Student: How can a nanobody grip a site where exposed backbone and greasy side chains lie beside positive charges? The target is an acylphosphatase from Bacteroidota.

Target sequence: MGLLSLFRRVKRMVTPVVPHPDHLHYSIHIRGRVQGVWFRSSAAKKARELNLKGFIRHNHYDSLQIEVEGQKEDLEAFIDWCKEGPPLAKVEDLTVEPGALQGYKGFVIQ

Starting nanobody: QVQLVESGGGLVQAGGSLRLSCAASGRTFSDASMGWFRQAPGKERDIVAAISSNGGSTYYADSVKGRFTISRDNAKNTVYLQMNSLKPEDTAVYYCNANWVNRYNGEEYISWGQGTQVTVSS

A model of the two together, with the target as the first chain:
């Protein structure tokens, strides 16, 4: 059960910040023809439209890395968008892993 | 360093046609993906059409499919947008965009033209 392991990461806070089970962090790795097709700028626009925070960077000539946080429904919509990407992109592989919340302030291109 | 210069814009009646050109200078054009974008007053800049560096893949926004055709001539370092059956909704500034990537390190280089106005009167 992935949700049970999340409770071990949440520390007690002096301010009453209640962990919301639908506020998550995902690490997304994308491989394919994803360079030179405006992927990073398109992903940043999409993430901001969905009120997601994090960053995108290229990793290799054929891959991108995204670290992204927000509401579960918005994250799922963003991941669905990433499966196709912008025009001319060809996403050949997409993997998603949960991660610890980092508290990003906006969504940036690195 | 690359410079992009658009031309071919103007005023046309609805149902008419225009052909936009975007000439690139400075760097190897054949390595870049090319796109046409447009921005109407008060709206965001949106993609209209795109073409891969070798011309083997194209994309069209739904609003222009069947009416617009993107093409490229790598010998002349030029990308074209043939716009047929123009509608008043096509009124915008049209921008050319180039996206190079260094195949070995993944760095992207993005250049915009200054834009050319297209006005479609009813």
């Amino acid at each position: 059960m992935g949700l049970l392991s999340l409770f071990r990461r949440v520390k007690r806070m002096v301010t009453p910040v209640v962990p919301h089970p639908d506020h998550l962090h995902y690490s997304i790795h994308i491989r394919g023809r994803v360079q030179g097709v405006w992927f990073r700028s398109s992903a940043a626009k999409k993430a901001r439209e969905l009120n997601l925070k994090g960053f995108i960077r290229h990793n290799h000539y054929d891959s991108l890395q995204i670290e992204v946080e927000g509401q579960k429904e918005d994250l799922e919509a963003f991941i669905d968008w990433c499966k196709e990407g912008p025009p001319l992109a060809k996403v050949e592989d997409l993997t998603v892993e949960p991660g610890a919340l980092q508290g990003y302030k906006g969504f940036v291109i690195q | 360093q690359v410079q992009l210069v658009e031309s071919g814009g103007g005023l046309v009646q609805a149902g008419g046609s225009l052909r936009l050109s975007c000439a690139a200078s400075g760097r190897t054009f054949s390595d870049a993906s090319m796109g046409w974008f447009r921005q109407a007053p008060g709206k965001e800049r949106d993609i209209v059409a795109a073409i891969s560096s070798n011309g083997g893949s194209t994309y069209y926004a739904d609003s222009v499919k069947g009416r617009f055709t993107i093409s490229r001539d790598n010998a002349k370092n030029t990308v074209y947008l043939q716009m047929n059956s123009l509608k008043p909704e096509d009124t915008a500034v049209y921008y050319c965009n180039a996206n190079w990537v260094n195949r070995y390190n993944g760095e992207e280089y993005i250049s915009w033209g200054q834009g050319t106005q297209v006005t479609v009167s009813s």

Tutor: It has to replace the water around polar groups with suitable partners while covering the nonpolar ones. All structures and binding changes here come from a computer model, not from measurement. Numbering runs sequentially along each chain, without an antibody scheme, and mutations are always in the nanobody.

Student: Gly35, in CDR1, grazes target Trp38. Might the Gly35Ser candidate be expected to bind more poorly?

Tutor: Yes, poorer binding is expected. The model finds no reliable binding arrangement, perhaps because even a small side chain crowds that spot.

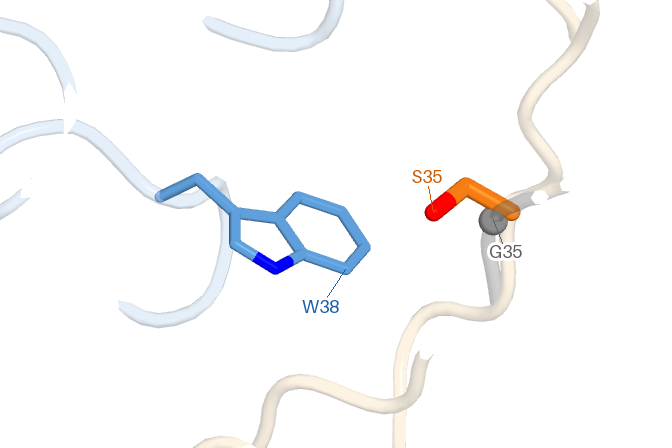
Gly35Ser near target Trp38, with the old side chain gray, the new one orange and target residues blue. Throughout, dashed lines are the polar contacts of just the one model drawn; the text counts only contacts that most of the models share.

Student: Asn99, in CDR3, rests against target Gly36 and Trp38. Would Asn99Asp outcompete the starting design?

Tutor: Yes, plausibly it would, and it becomes the best design so far. Asp99 keeps those contacts and hydrogen-bonds to the backbone of target Val37 and Trp38, while binder Ser57 bonds to target Arg33. A carboxylate accepts hydrogen bonds well from backbone NH groups, which probably explains the gain.

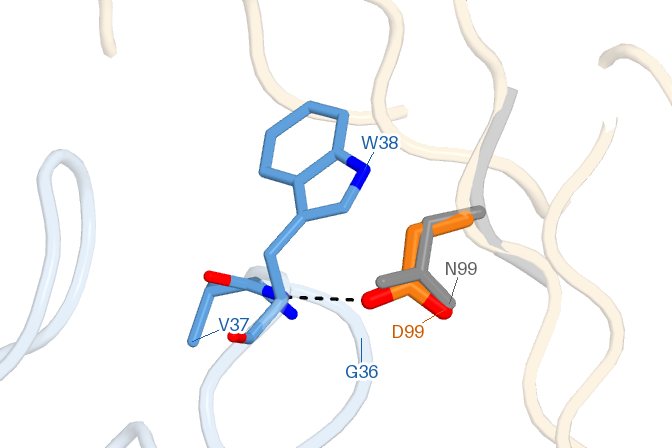
Asn99Asp with target Gly36, Val37 and Trp38.

Student: Gly55, in CDR2, has no lasting target contact. Does Gly55Gln make the nanobody stickier?

Tutor: No, it is predicted to be less sticky. Gln55 finds no partner either. Elsewhere, CDR3 picks up target His58, but contacts with target Pro87 and Arg40 are lost. The effect looks indirect, possibly because the CDR2 turn needs glycine's flexibility.

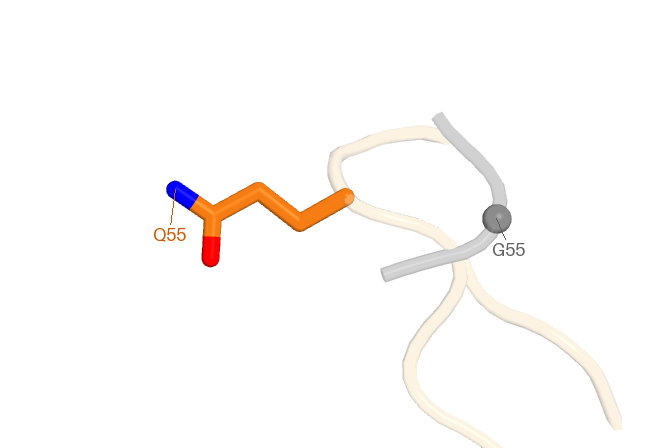
Gly55Gln, with no target residue near enough to draw.

Student: Ser33, in CDR1, hydrogen-bonds to the backbone of target Gly36 and touches Trp38. Val101, in CDR3, lies against target Gln35 and Gly36. Assess whether Ser33Thr+Val101Ile damages binding.

Tutor: It does; predicted binding suffers badly, and no convincing complex emerges. Each mutation adds a carbon beside the same target loop, so crowding is plausible, though either could be responsible.

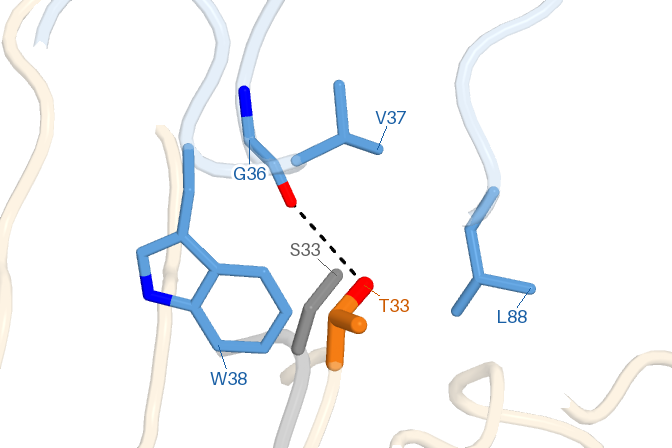
Ser33Thr with target Gly36, Val37, Trp38 and Leu88.

Student: Asp99 holds the target backbone at Val37 and Trp38, while Tyr109, in CDR3, has no regular partner. Is Asp99Asn+Tyr109Arg worth pursuing?

Tutor: No, it is predicted to bind worse, and its placement is uncertain. Giving up the carboxylate probably costs the earlier gain, although the arginine may contribute too.

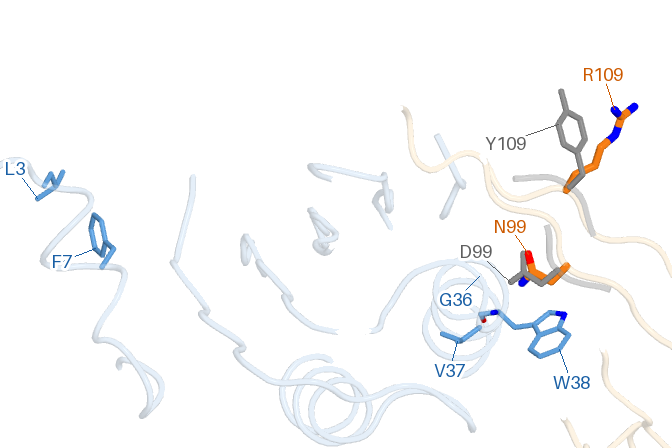
Asp99Asn+Tyr109Arg with target Leu3, Phe7, Gly36, Val37 and Trp38.

Student: Back at Gly35, on the edge of target Trp38, does Gly35Asp reduce affinity?

Tutor: Yes, predicted affinity falls sharply, with no dependable docking. Since serine also lost, space is probably scarce here, and burying a charge would add a further cost.

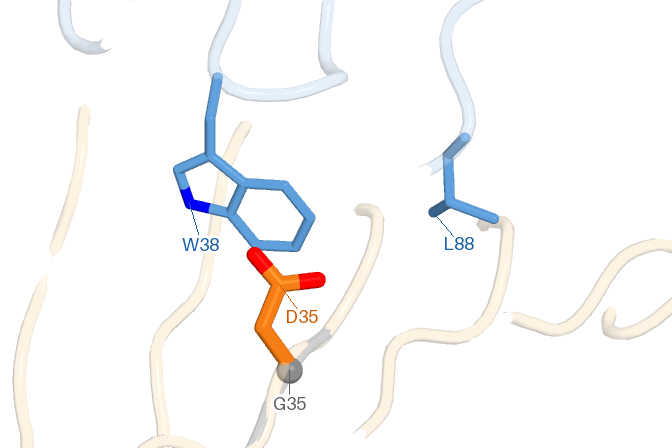
Gly35Asp with target Trp38 and Leu88.

Student: The backbone of Gly106, in CDR3, hydrogen-bonds to target Arg40. Might Gly106Tyr be expected to bind more poorly?

Tutor: No; binding should be similar, so it isn't adopted. The nanobody shifts and Tyr106 brushes target Gln110. Target Arg40 trades its salt bridge with binder Glu108 for one with Asp99, so gains and losses may cancel.

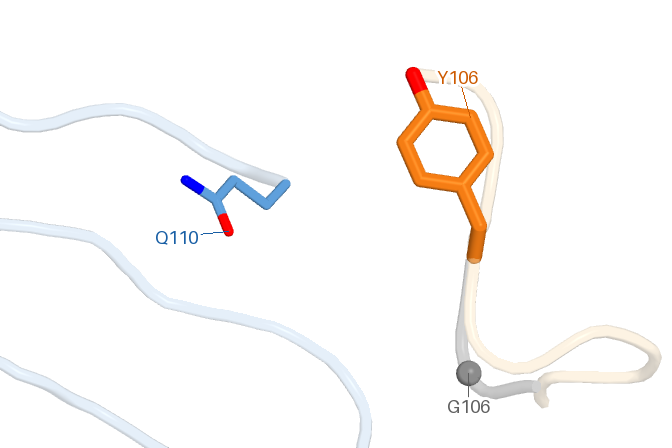
Gly106Tyr with target Gln110.

Student: Met34, in CDR1, only skims target Trp38, and Tyr59, in CDR2, sits against target Pro87. Would Met34Thr+Tyr59Trp outcompete the best design so far?

Tutor: Yes, plausibly it would, and both mutations are carried forward. The new residues keep the same partners, and binder Tyr104 now meets target Tyr61. A broader aromatic face could cover proline better, but the two mutations' contributions can't be separated.

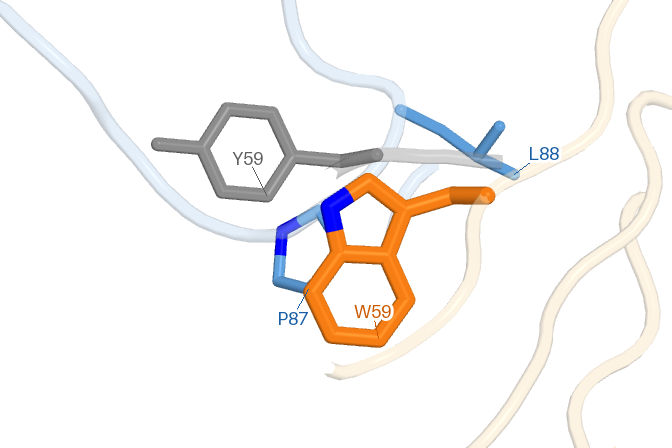
Tyr59Trp with target Pro87 and Leu88.

Student: Neither Gly55 nor CDR3's Asn102 consistently touches the target. Does Gly55Gln+Asn102Tyr make the nanobody stickier?

Tutor: No, far less sticky in the prediction, which gives no trustworthy arrangement. Gly55Gln already hurt on its own, but the tyrosine's share is unclear.

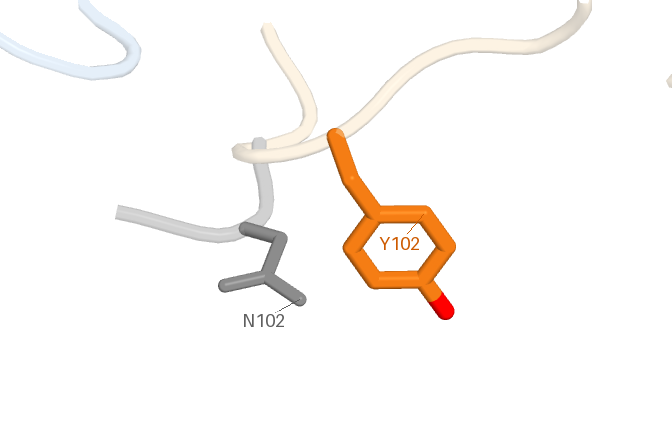
Asn102Tyr, with no target residue near enough to draw.

Student: Ser53 in CDR2 and Trp100 in CDR3 also lack stable target contacts. Assess whether Ser53Ala+Trp100Gly damages binding.

Tutor: It does; modelled binding suffers greatly. Ala53 stays clear and Gly100 just reaches target Gly36. Binder Arg45 gains a backbone bond to target Lys45, but contacts with target Trp38, Arg33 and Gln35 are lost. The original residues may support the loops from within.

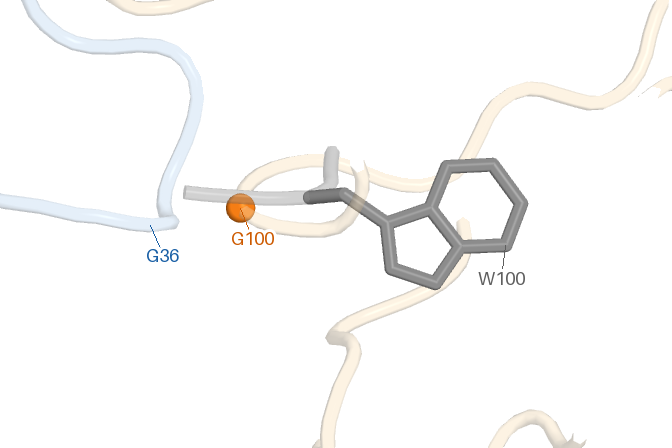
Trp100Gly with target Gly36.

Student: Ser33 meets target Gly36 and Trp38, and CDR2's Ala50 nestles against target Trp38 and Leu88. Is Ser33Thr+Ala50Leu worth pursuing?

Tutor: No, it is expected to bind far worse, and the model can't place it confidently. Extra bulk may overfill the space around target Trp38. Ser33Thr has now featured in two large losses, which makes it suspect, though neither isolates it.

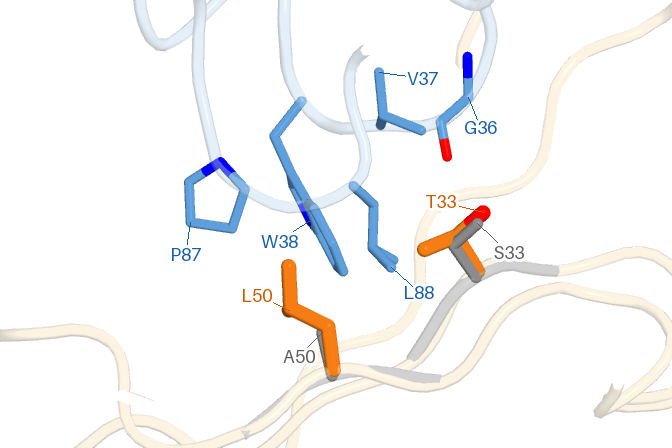
Ser33Thr+Ala50Leu with target Gly36, Val37, Trp38, Pro87 and Leu88.

Student: Gly106 offers its backbone to target Arg40. Does Gly106Gln reduce affinity?

Tutor: Yes, computed affinity drops steeply. Gln106 lies against target Gln110 instead, while binder Ala50 and Asn97 lose their contacts with target Trp38, and Ser57 its bond to target Arg33. The new contact may pull the nanobody askew. Size alone can't explain it, since tyrosine was tolerated in an earlier design.

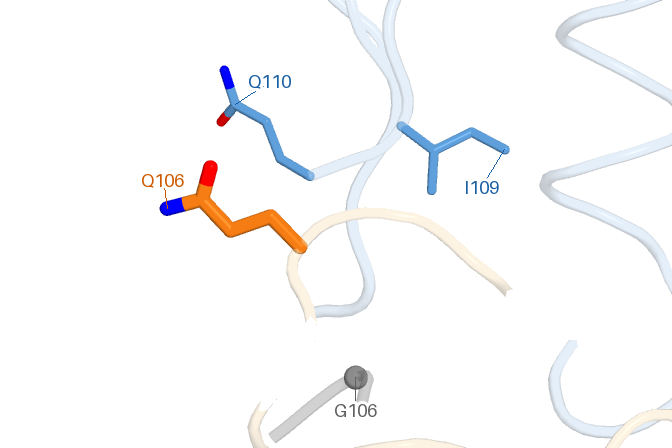
Gly106Gln with target Ile109 and Gln110.

Student: Trp59 covers target Pro87, and Gly106 still bonds to target Arg40. Might Trp59Arg+Gly106Asp be expected to bind more poorly?

Tutor: Yes, much poorer binding is expected. The nanobody moves, leaving Arg59 against target Leu88 and Arg33, with Asp106 grazing target Ile109. Repulsion between the arginines could matter, as could losing the contacts with target Pro87 and Arg40.

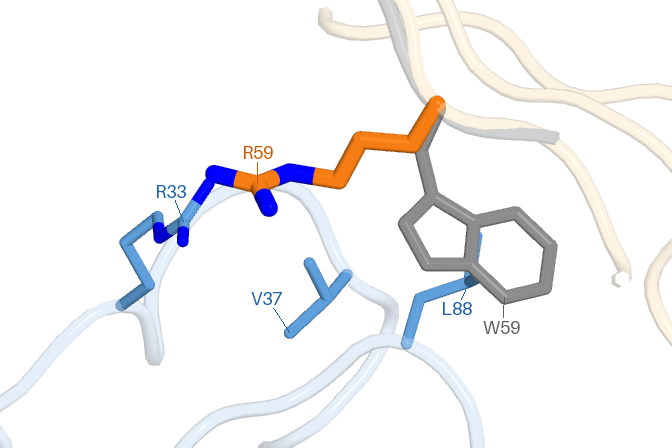
Trp59Arg with target Arg33, Val37 and Leu88.

Student: Thr34 lightly touches target Trp38, as CDR3's Asn105 does target His58. Would Thr34Ile+Asn105Phe outcompete the best design so far?

Tutor: No, plausibly it would lose by a wide margin. Ile34 remains peripheral and Phe105 finds no steady partner. The framework gains bonds to target Lys45, but binder Asn97, Val101 and Ser57 lose their hold on target Trp38, Gly36 and Arg33, respectively. The contacts don't reveal which mutation causes this.

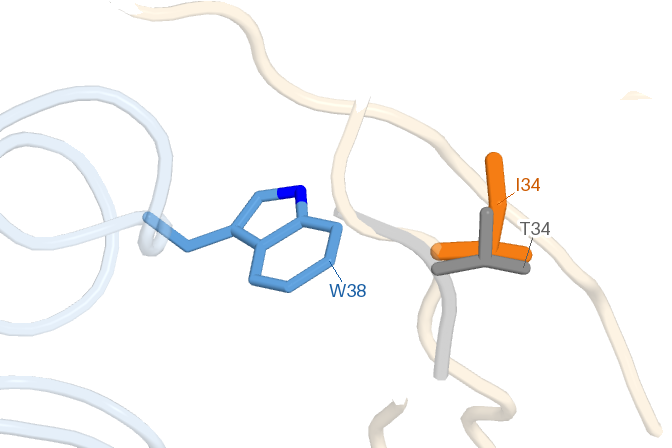
Thr34Ile with target Trp38.

Student: In CDR3, Tyr104 leans on target Tyr61 and Gly106 bonds to target Arg40. Does Tyr104Trp+Gly106Ile make the nanobody stickier?

Tutor: No, it is predicted to be much less sticky. Trp104 turns to target His58 and Ile106 to target Ile109, while binder Arg103 leaves target Tyr61 and Ala50 leaves target Trp38. The new packing apparently fails to replace the old.

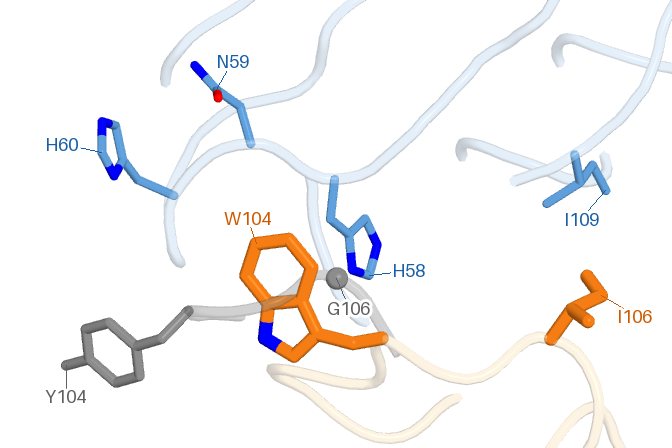
Tyr104Trp+Gly106Ile with target His58, Asn59, His60 and Ile109.

Student: Ala98, in CDR3, brushes target Trp38, and Tyr109 has no lasting target contact. Assess whether Ala98Gly+Tyr109Leu damages binding.

Tutor: It doesn't; predicted binding improves, and both mutations are kept. Neither gains a direct contact. Binder Ile47 now meets target Trp38 and Asp46 forms a salt bridge with target Lys45, though the Ala50 contact with Trp38 and the Ser57 hydrogen bond go. Smaller side chains may let CDR3 settle differently, but neither mutation can be credited alone.

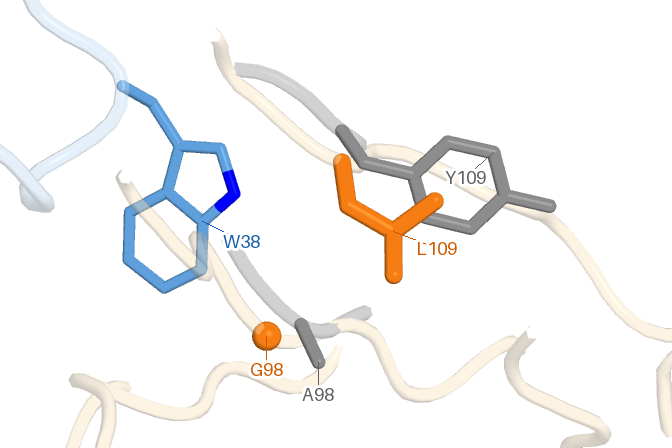
Ala98Gly+Tyr109Leu with target Trp38.

Student: Which design comes out best overall?

Tutor: That one, carrying Met34Thr+Tyr59Trp+Ala98Gly+Asn99Asp+Tyr109Leu. It is predicted to bind far better than the start, although confidence in its interface is only moderate.

Final nanobody: QVQLVESGGGLVQAGGSLRLSCAASGRTFSDASTGWFRQAPGKERDIVAAISSNGGSTWYADSVKGRFTISRDNAKNTVYLQMNSLKPEDTAVYYCNGDWVNRYNGEELISWGQGTQVTVSS

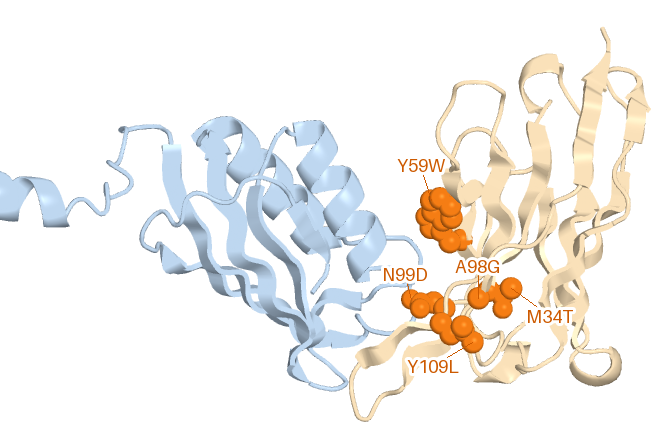
The final complex, with the target pale blue, the binder pale orange and side chains that differ from the start as orange spheres.

Student: So what does this target want from a binder?

Tutor: The predictions favor a close fit around the target loop from Gln35 to Trp38. Binder Asp99 supplies a carboxylate for its backbone, the only gain traced to a single mutation. Ser33 and Asn97 add hydrogen bonds from small polar side chains, Phe37 and Ile47 give target Trp38 nonpolar neighbors, and Val101 covers target Gln35 and Gly36.

Alongside, the models favor an aromatic residue at binder position 59 over target Pro87, and a small Ala50 against target Leu88. Acidic residues answer the positive charges, with binder Glu108 pairing with target Arg40, and Glu44 and Asp46 with target Lys45. Glycine at binder position 106 also bonds to Arg40, and no replacement improved on it.

The predictions argue against adding a side chain at binder position 35, or glutamine at 55. More tentatively, since the evidence comes from paired mutations, they disfavor extra bulk at 33, 50 and 101, a positive charge at 59, and stripping away Trp100, even though it makes no steady contact with the target.